# Mutating a nanobody against a LAGLIDADG homing endonuclease

The target was a homing endonuclease LAGLIDADG domain-containing protein from Halimedineae, possibly a single domain of it.

Target sequence: MIKKIPEKHGYYITGFTDGEGSFNISFRKRNDYLIGWKVTPCFNISQDEREILAWIKNILKCGTIRFRKDGVWMFEVNNQKALNQIILPFFDRFRFLSKKKKLQYQKFVNY

Starting nanobody, numbered sequentially rather than by an antibody scheme: QVQLVESGGGLVQAGGSLRLSCAASGNILSSNVYGWYRQTPGSQRELVATIFSRRRGRAGNTNYVDSVKGRFTISGDNAKNTVYLQMSSLKPEDTAVYYCNLMQFPKHSPGPNDYWGQGTQVTVSS

The two are predicted to dock like this:
Amino acid sequence: MIKKIPEKHGYYITGFTDGEGSFNISFRKRNDYLIGWKVTPCFNISQDEREILAWIKNILKCGTIRFRKDGVWMFEVNNQKALNQIILPFFDRFRFLSKKKKLQYQKFVNY
Amino acid sequence: QVQLVESGGGLVQAGGSLRLSCAASGNILSSNVYGWYRQTPGSQRELVATIFSRRRGRAGNTNYVDSVKGRFTISGDNAKNTVYLQMSSLKPEDTAVYYCNLMQFPKHSPGPNDYWGQGTQVTVSS
């Protein structure tokens, strides 16, 4: 599936993610977990308008779109299968160009 | 609909500078991305730089391929619906036809609309 994405679309998504995207690791206190914390990796992209996020979701074939209380649309992927099988391979093929986002991605991948 | 017209190409000596313009006319949406591409004969068009619309009216986010980073600058003028590519420290390998691309994302549409300009020739002599 990643190999079928046109090079233009791939680099446009990566360029958009460079500016509007984020790779995050959240920690929630969970007594039902052995280490006392639930660790949730998440990839997200925010935008004032839904349309580009809907396009990104359609290209990647994963993720969810929600509307935040502050008036911003959010594309999110926190499903571990989608992160490992779609998101990471996608950005390994369509690599970030800025040093800032390369570092953020590398930390996310190494976690 | 949307039309893109590139201008500013020409012949320049290595080390020189050129500024390309891409004027967009028609129904230009706020949710969009412009790209500059270049093509040599016998090759596919390659991405050079992008400028993305930013949420909340911020300046557009820009990205560059490694081969032009530090030498080329993409910028936009939303009031004129025009994007620019400022090229400096030009090298003979920058010789190509440069194309402007606009993708925009209409509401209630399954996919983006995609527009190309006619191209403008840049020739860098050694």

Nothing was measured at the bench: all structures and effects on binding were computed.

## CDR2 and the neighboring loops

The first variant changed the binder's Arg54 to Glu in CDR2, and predicted affinity decreased. Arg54 had formed a salt bridge with target Glu20, whereas the variant could not be placed reliably on the target. Setting one carboxylate against another probably turned attraction into repulsion.

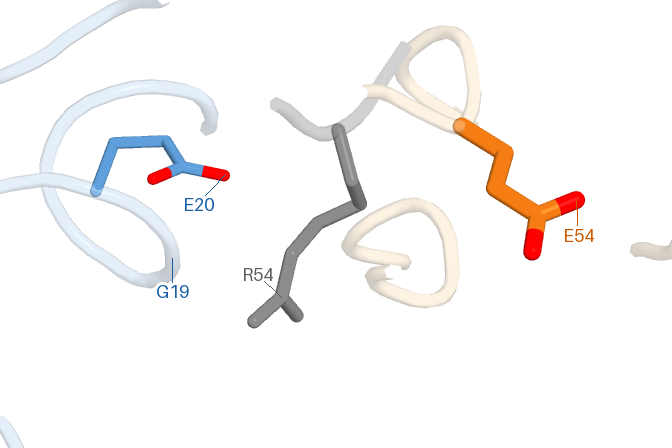
Arg54 to Glu overlaid on the earlier pose near target Gly19 and Glu20, with the old side chain gray, the new one orange and target residues blue. Each close-up shows one of several predicted models, with close polar atoms joined by dashes; some don't hold up in repeat predictions, and the text doesn't count them.

Mutating Pro112 to Ser in CDR3 increased predicted affinity. Proline had rested against target Trp55, which serine only grazed, but the binder's Leu47, Phe52 and Asn63 gained packing on target Tyr12, Ile52 and Gly15, respectively. Releasing proline's backbone constraint may have let the nanobody settle differently. This became the working design.

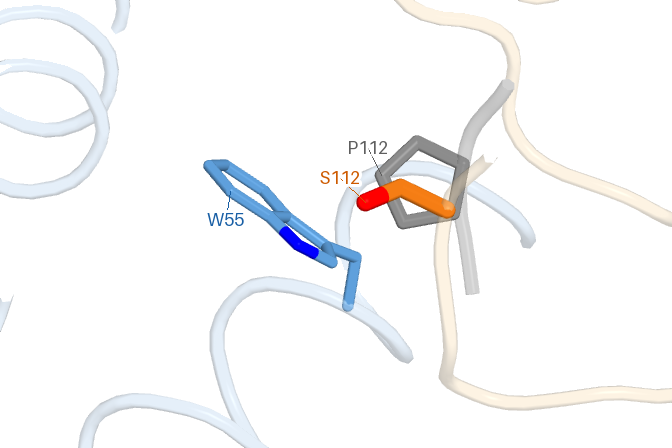
Pro112 to Ser beside target Trp55.

Ser31 to Arg in CDR1, combined with Phe52 to Tyr and Arg55 to Lys in CDR2, gave much lower predicted affinity. Ser31 and Arg55 had made only glancing contact, while Phe52 had nestled against target Tyr12, Phe16 and Ile52. A hydroxyl might fit that hydrophobic patch poorly, or arginine might crowd position 31, but no dependable complex emerged and neither change was isolated.

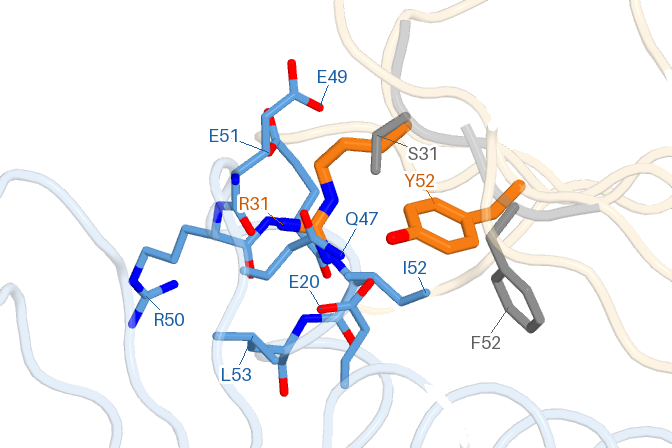
Phe52 to Tyr and Ser31 to Arg on the earlier pose, near target Glu20, Glu49 and Ile52.

With Ser31 to Tyr in CDR1 and Pro106 to Val in CDR3, the modelled interface deteriorated sharply. Both original residues had lightly touched target Glu51, and the variant had no convincing placement. Either the bulky ring or an altered CDR3 shape could have been responsible.

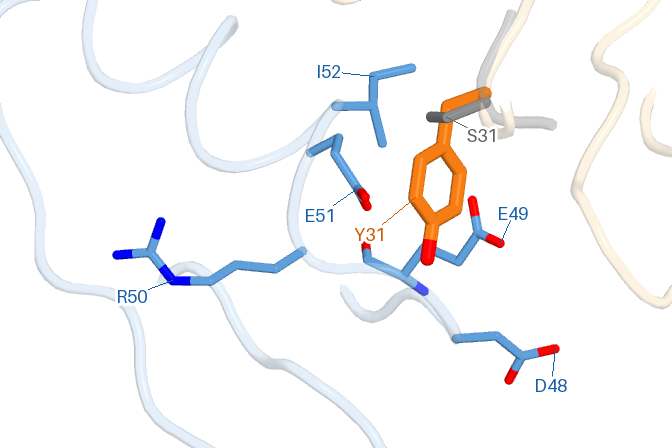
Ser31 to Tyr on the earlier pose, beside target Asp48 through Ile52.

Arg55 to Asn in CDR2 came with His108 to Gly in CDR3, and predicted affinity was higher. Arg55 had merely brushed target Asp48. The shorter amide, able to donate and accept hydrogen bonds, bonded to target Glu20 and the backbone of Ser46 and Asp48, and packed against Glu20 and Gln47. The binder's Arg58 gained a salt bridge to target Glu20, although its Asn63 lost a hydrogen bond to target Gly15.

Position 108 had no lasting contact before or after, but glycine could have affected the loop, so the credit belonged to the pair. Both entered the working design.

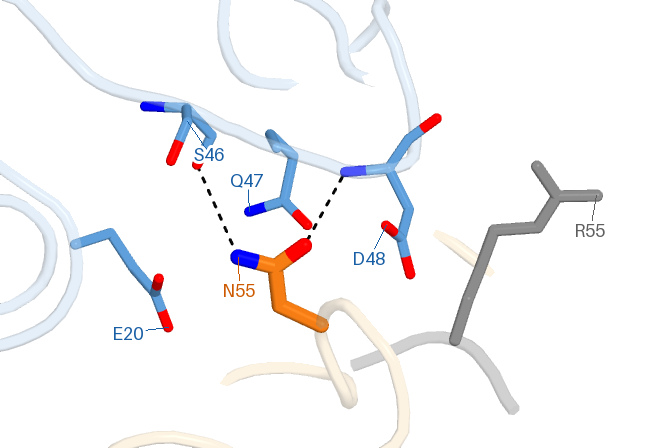
Arg55 to Asn near target Glu20, Ser46, Gln47 and Asp48, with the old binder overlaid on the new pose.

## CDR1 and CDR3 around target Tyr12 and Trp55

Ser31 to Thr in CDR1 plus Met103 to Leu in CDR3 was expected to hurt binding badly. In the working design, Ser31's backbone hydrogen-bonded to target Glu49. That bond disappeared, as did the one from neighboring Ser30, perhaps because threonine's branching shifted the loop. Leu103 kept methionine's packing on target Tyr12 and Trp55 but lost His9.

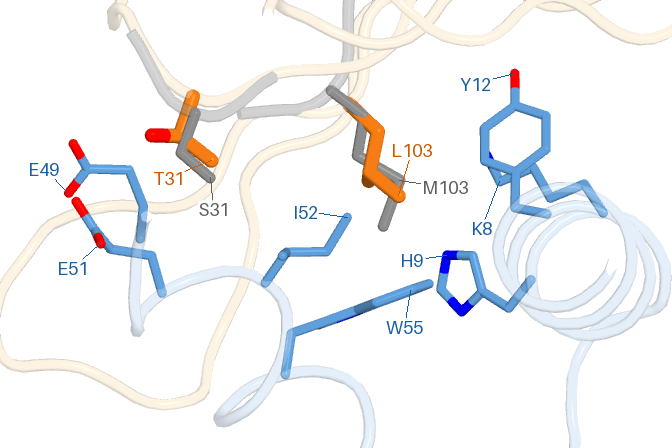
Met103 to Leu and Ser31 to Thr, with target His9, Tyr12, Glu49 and Trp55.

Pairing Met103 to Leu with Gln104 to Glu left predicted affinity about the same, and the pair was not kept. Leucine again lay against target Tyr12 and Trp55, while neither residue at 104 engaged the target steadily. Leucine thus seemed tolerable, making Thr31 the likelier cause of the previous loss.

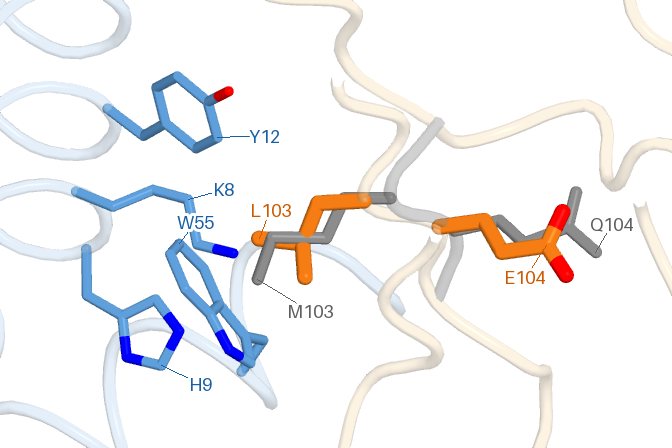
Met103 to Leu and Gln104 to Glu, with target Lys8, His9, Tyr12 and Trp55.

Ser112 to Val made little difference to predicted affinity. Valine restored packing on target Trp55, and the binder's Met103 gained contact with target Lys8. More nonpolar contact here apparently offered no net benefit, and serine stayed.

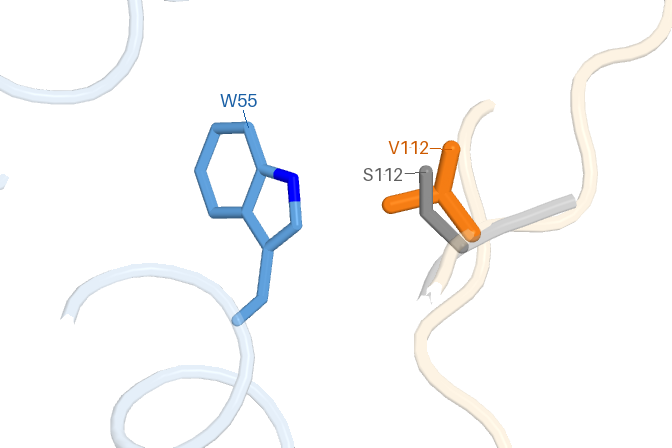
Ser112 to Val next to target Trp55.

After a mutation of Met103 to Ala, predicted affinity decreased steeply. Methionine had spanned target His9, Tyr12 and Trp55, and with alanine the binding arrangement became uncertain. A methyl group was presumably too small to fill the space among those rings.

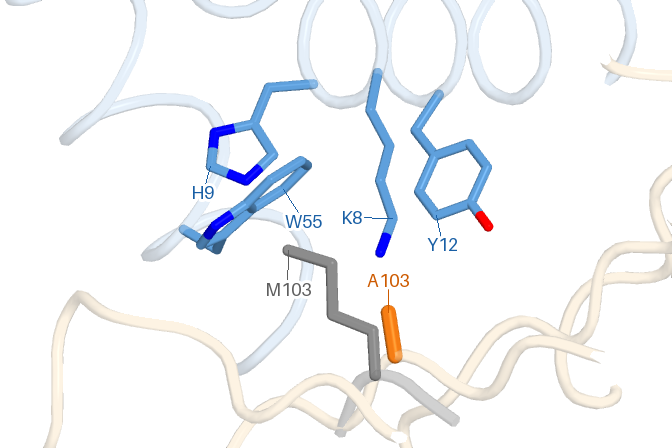
Met103 to Ala, with target Lys8, His9, Tyr12 and Trp55.

The next variant combined Tyr34 to Val in CDR1 with Met103 to Leu and Pro110 to Val in CDR3, and the modelled interface improved. Position 34 had no steady target contact in either form, Leu103 met target Tyr12 and Trp55, and Val110 leaned on target Asn58 as proline had. The binder's Tyr37 replaced its Leu47 in packing on target Tyr12, and its Asn101 traded a hydrogen bond to target Lys8 for packing.

Similar shifts had accompanied leucine earlier without a gain, so the contacts did not explain this one. All three mutations were carried into the working design.

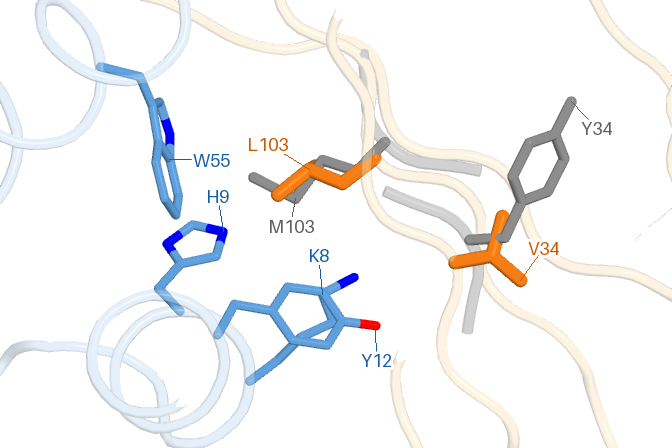
Met103 to Leu and Tyr34 to Val, with target Lys8, His9, Tyr12 and Trp55.

Val33 to Arg in CDR1 made predicted affinity far lower. Valine had sat against target Tyr12, and the variant found no reliable fit. A long, charged side chain probably suited this nonpolar contact poorly, especially with target Lys8 nearby.

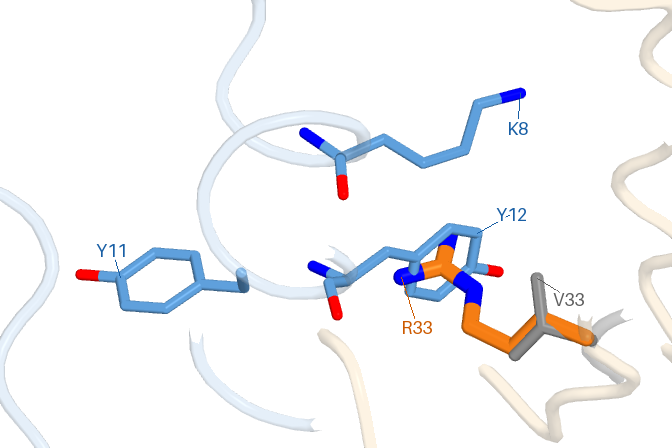
Val33 to Arg on the earlier pose, near target Lys8, Tyr11 and Tyr12.

Changing Ser109 to Arg in CDR3 was expected to hurt considerably. Serine had only skimmed target Ala54, and arginine made no persistent contact. So small a difference left the large loss unexplained.

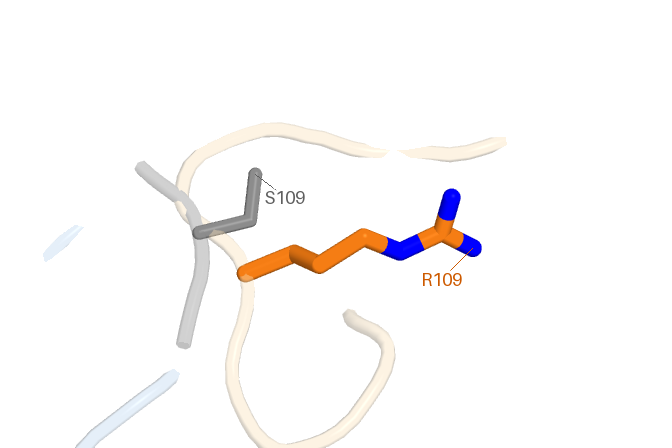
Ser109 to Arg, with no target residue close enough to draw.

Asn101 to Tyr, Leu103 to Phe and Ser112 to Trp went into CDR3 together, and predicted affinity decreased greatly. Asn101 had hydrogen-bonded to target Tyr12 and packed against Lys8, while Leu103 had bridged target Tyr12 and Trp55, and Ser112 had hardly reached the latter. No trustworthy complex was obtained, possibly because the added rings overfilled this region.

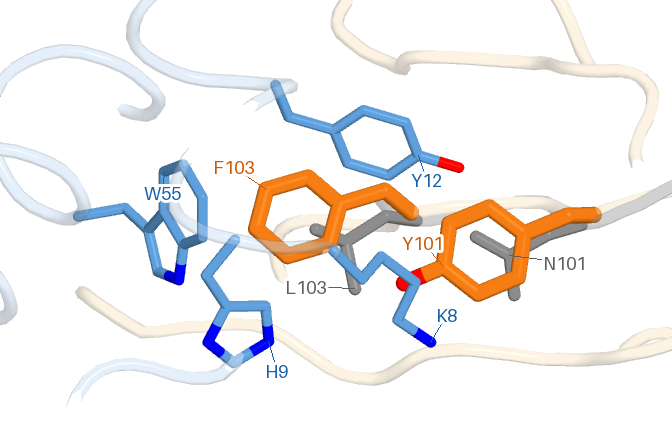
Leu103 to Phe and Asn101 to Tyr on the earlier pose, with target Lys8, His9, Tyr12 and Trp55.

## The polar edges

With Asn55 to Gln in CDR2 and Asp114 to Asn in CDR3, predicted affinity was much lower. By this stage Asn55 only grazed target Asp48 and Glu49, and glutamine did likewise. Asp114, however, had formed a salt bridge with target Lys8, which the neutral amide scarcely touched. Losing that charge pair was the likelier cause, though it was not tested alone.

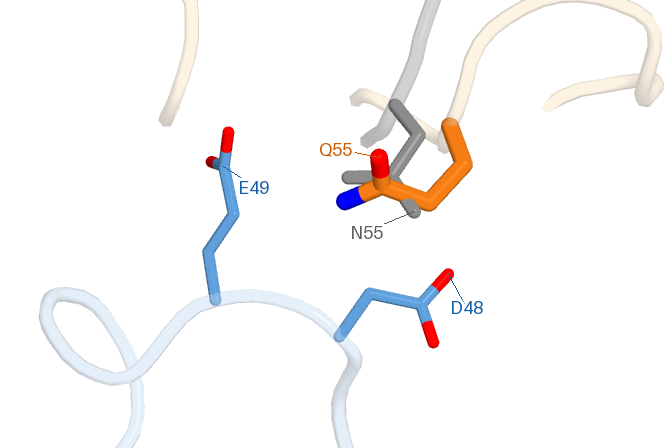
Asn55 to Gln beside target Asp48 and Glu49.

Gly111 to His in CDR3 left predicted affinity essentially unchanged. Glycine had brushed target Trp55, and histidine lightly touched both it and Asn58. The binder gained polar contacts elsewhere, including a salt bridge from Arg56 to target Asp48, yet these brought no overall advantage and glycine was retained.

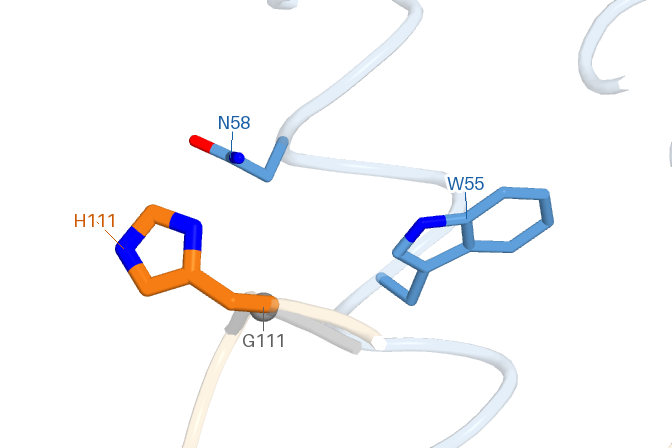
Gly111 to His near target Trp55 and Asn58.

## The hydrophobic center

Phe52 to Arg together with Asn55 to Arg, both in CDR2, made the modelled interface deteriorate severely. The Phe52 ring had covered target Tyr12, Gly15, Phe16 and Ile52, and the variant lacked a well-defined placement. Earlier working designs had accommodated Arg55, so a charge on that hydrophobic surface was the stronger suspect.

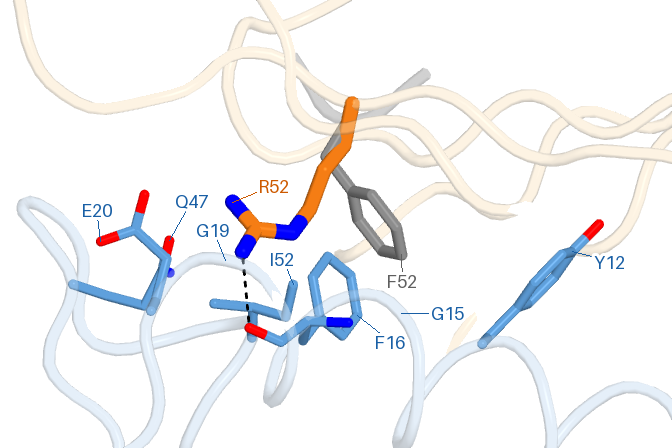
Phe52 to Arg, with target Tyr12, Gly15, Phe16, Glu20 and Ile52.

Arg54 to Lys in CDR2 and Phe105 to Met in CDR3 jointly brought a large decrease in predicted affinity. Arg54 had paired with target Glu20 and lain along Gln47, while Phe105 had packed against target Glu51, Ile52 and Trp55. The variant could not be positioned with confidence. Although charge and hydrophobicity were preserved, the flat shape of the guanidinium group, the ring or both may have mattered.

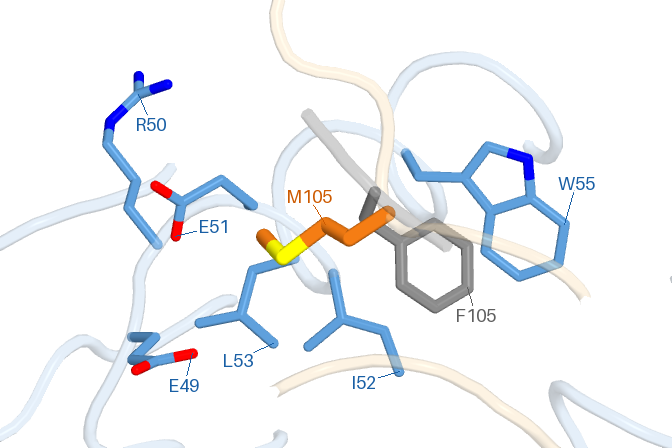
Phe105 to Met on the earlier pose, near target Glu51, Ile52 and Trp55.

On its own, Leu103 to His in CDR3 was expected to hurt binding greatly. Leucine's contact with target Tyr12 and Trp55 gave way to an uncertain complex. The polar, rigid imidazole was probably a poor substitute for an aliphatic chain against those rings.

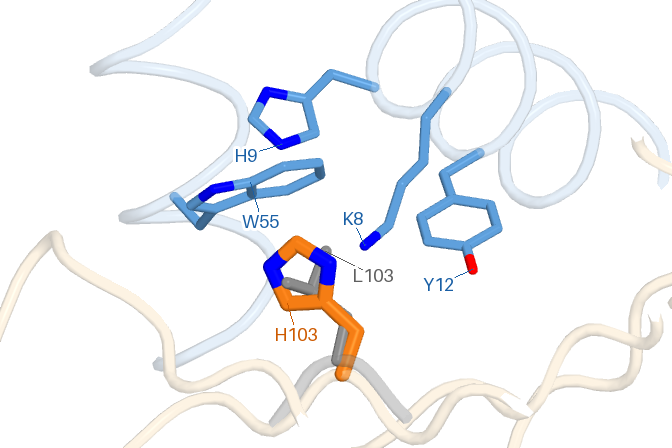
Leu103 to His, with target Lys8, His9, Tyr12 and Trp55.

## The whole interface

The best design carried Tyr34 to Val, Arg55 to Asn, Met103 to Leu, His108 to Gly, Pro110 to Val and Pro112 to Ser. Its predicted affinity was far higher than the starting nanobody's, with moderate confidence in the modelled interface.

Final sequence: QVQLVESGGGLVQAGGSLRLSCAASGNILSSNVVGWYRQTPGSQRELVATIFSRNRGRAGNTNYVDSVKGRFTISGDNAKNTVYLQMSSLKPEDTAVYYCNLLQFPKGSVGSNDYWGQGTQVTVSS

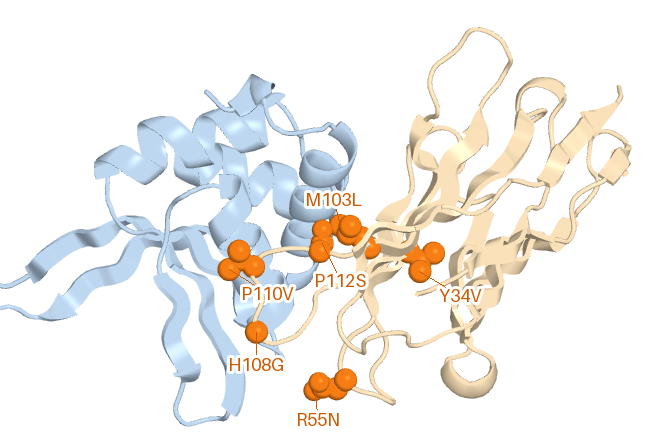
The final complex, with the target pale blue, the binder pale orange and the mutated side chains as orange spheres.

The predictions favored a hydrophobic center over target Tyr12, Phe16, Ile52 and Trp55. On the binder, that meant a compact valine at 33, phenylalanines at 52 and 105, and leucine or methionine at 103, with framework Tyr37 and CDR3 Asn101 hydrogen-bonding to target Tyr12. Around it they favored complementary charges: Arg54 facing target Glu20 and Asp114 facing target Lys8. Position 112 did better with serine than proline and also accepted valine, while Val34, Asn55, Gly108 and Val110 were supported only in combinations.

The predictions argued against an acid at binder position 54, arginine at 33 or 109, and alanine or histidine at 103. Less directly, since these mutations came in groups, they disfavored enlarging Ser31, replacing either phenylalanine, neutralizing Asp114 or crowding CDR3 with aromatic rings.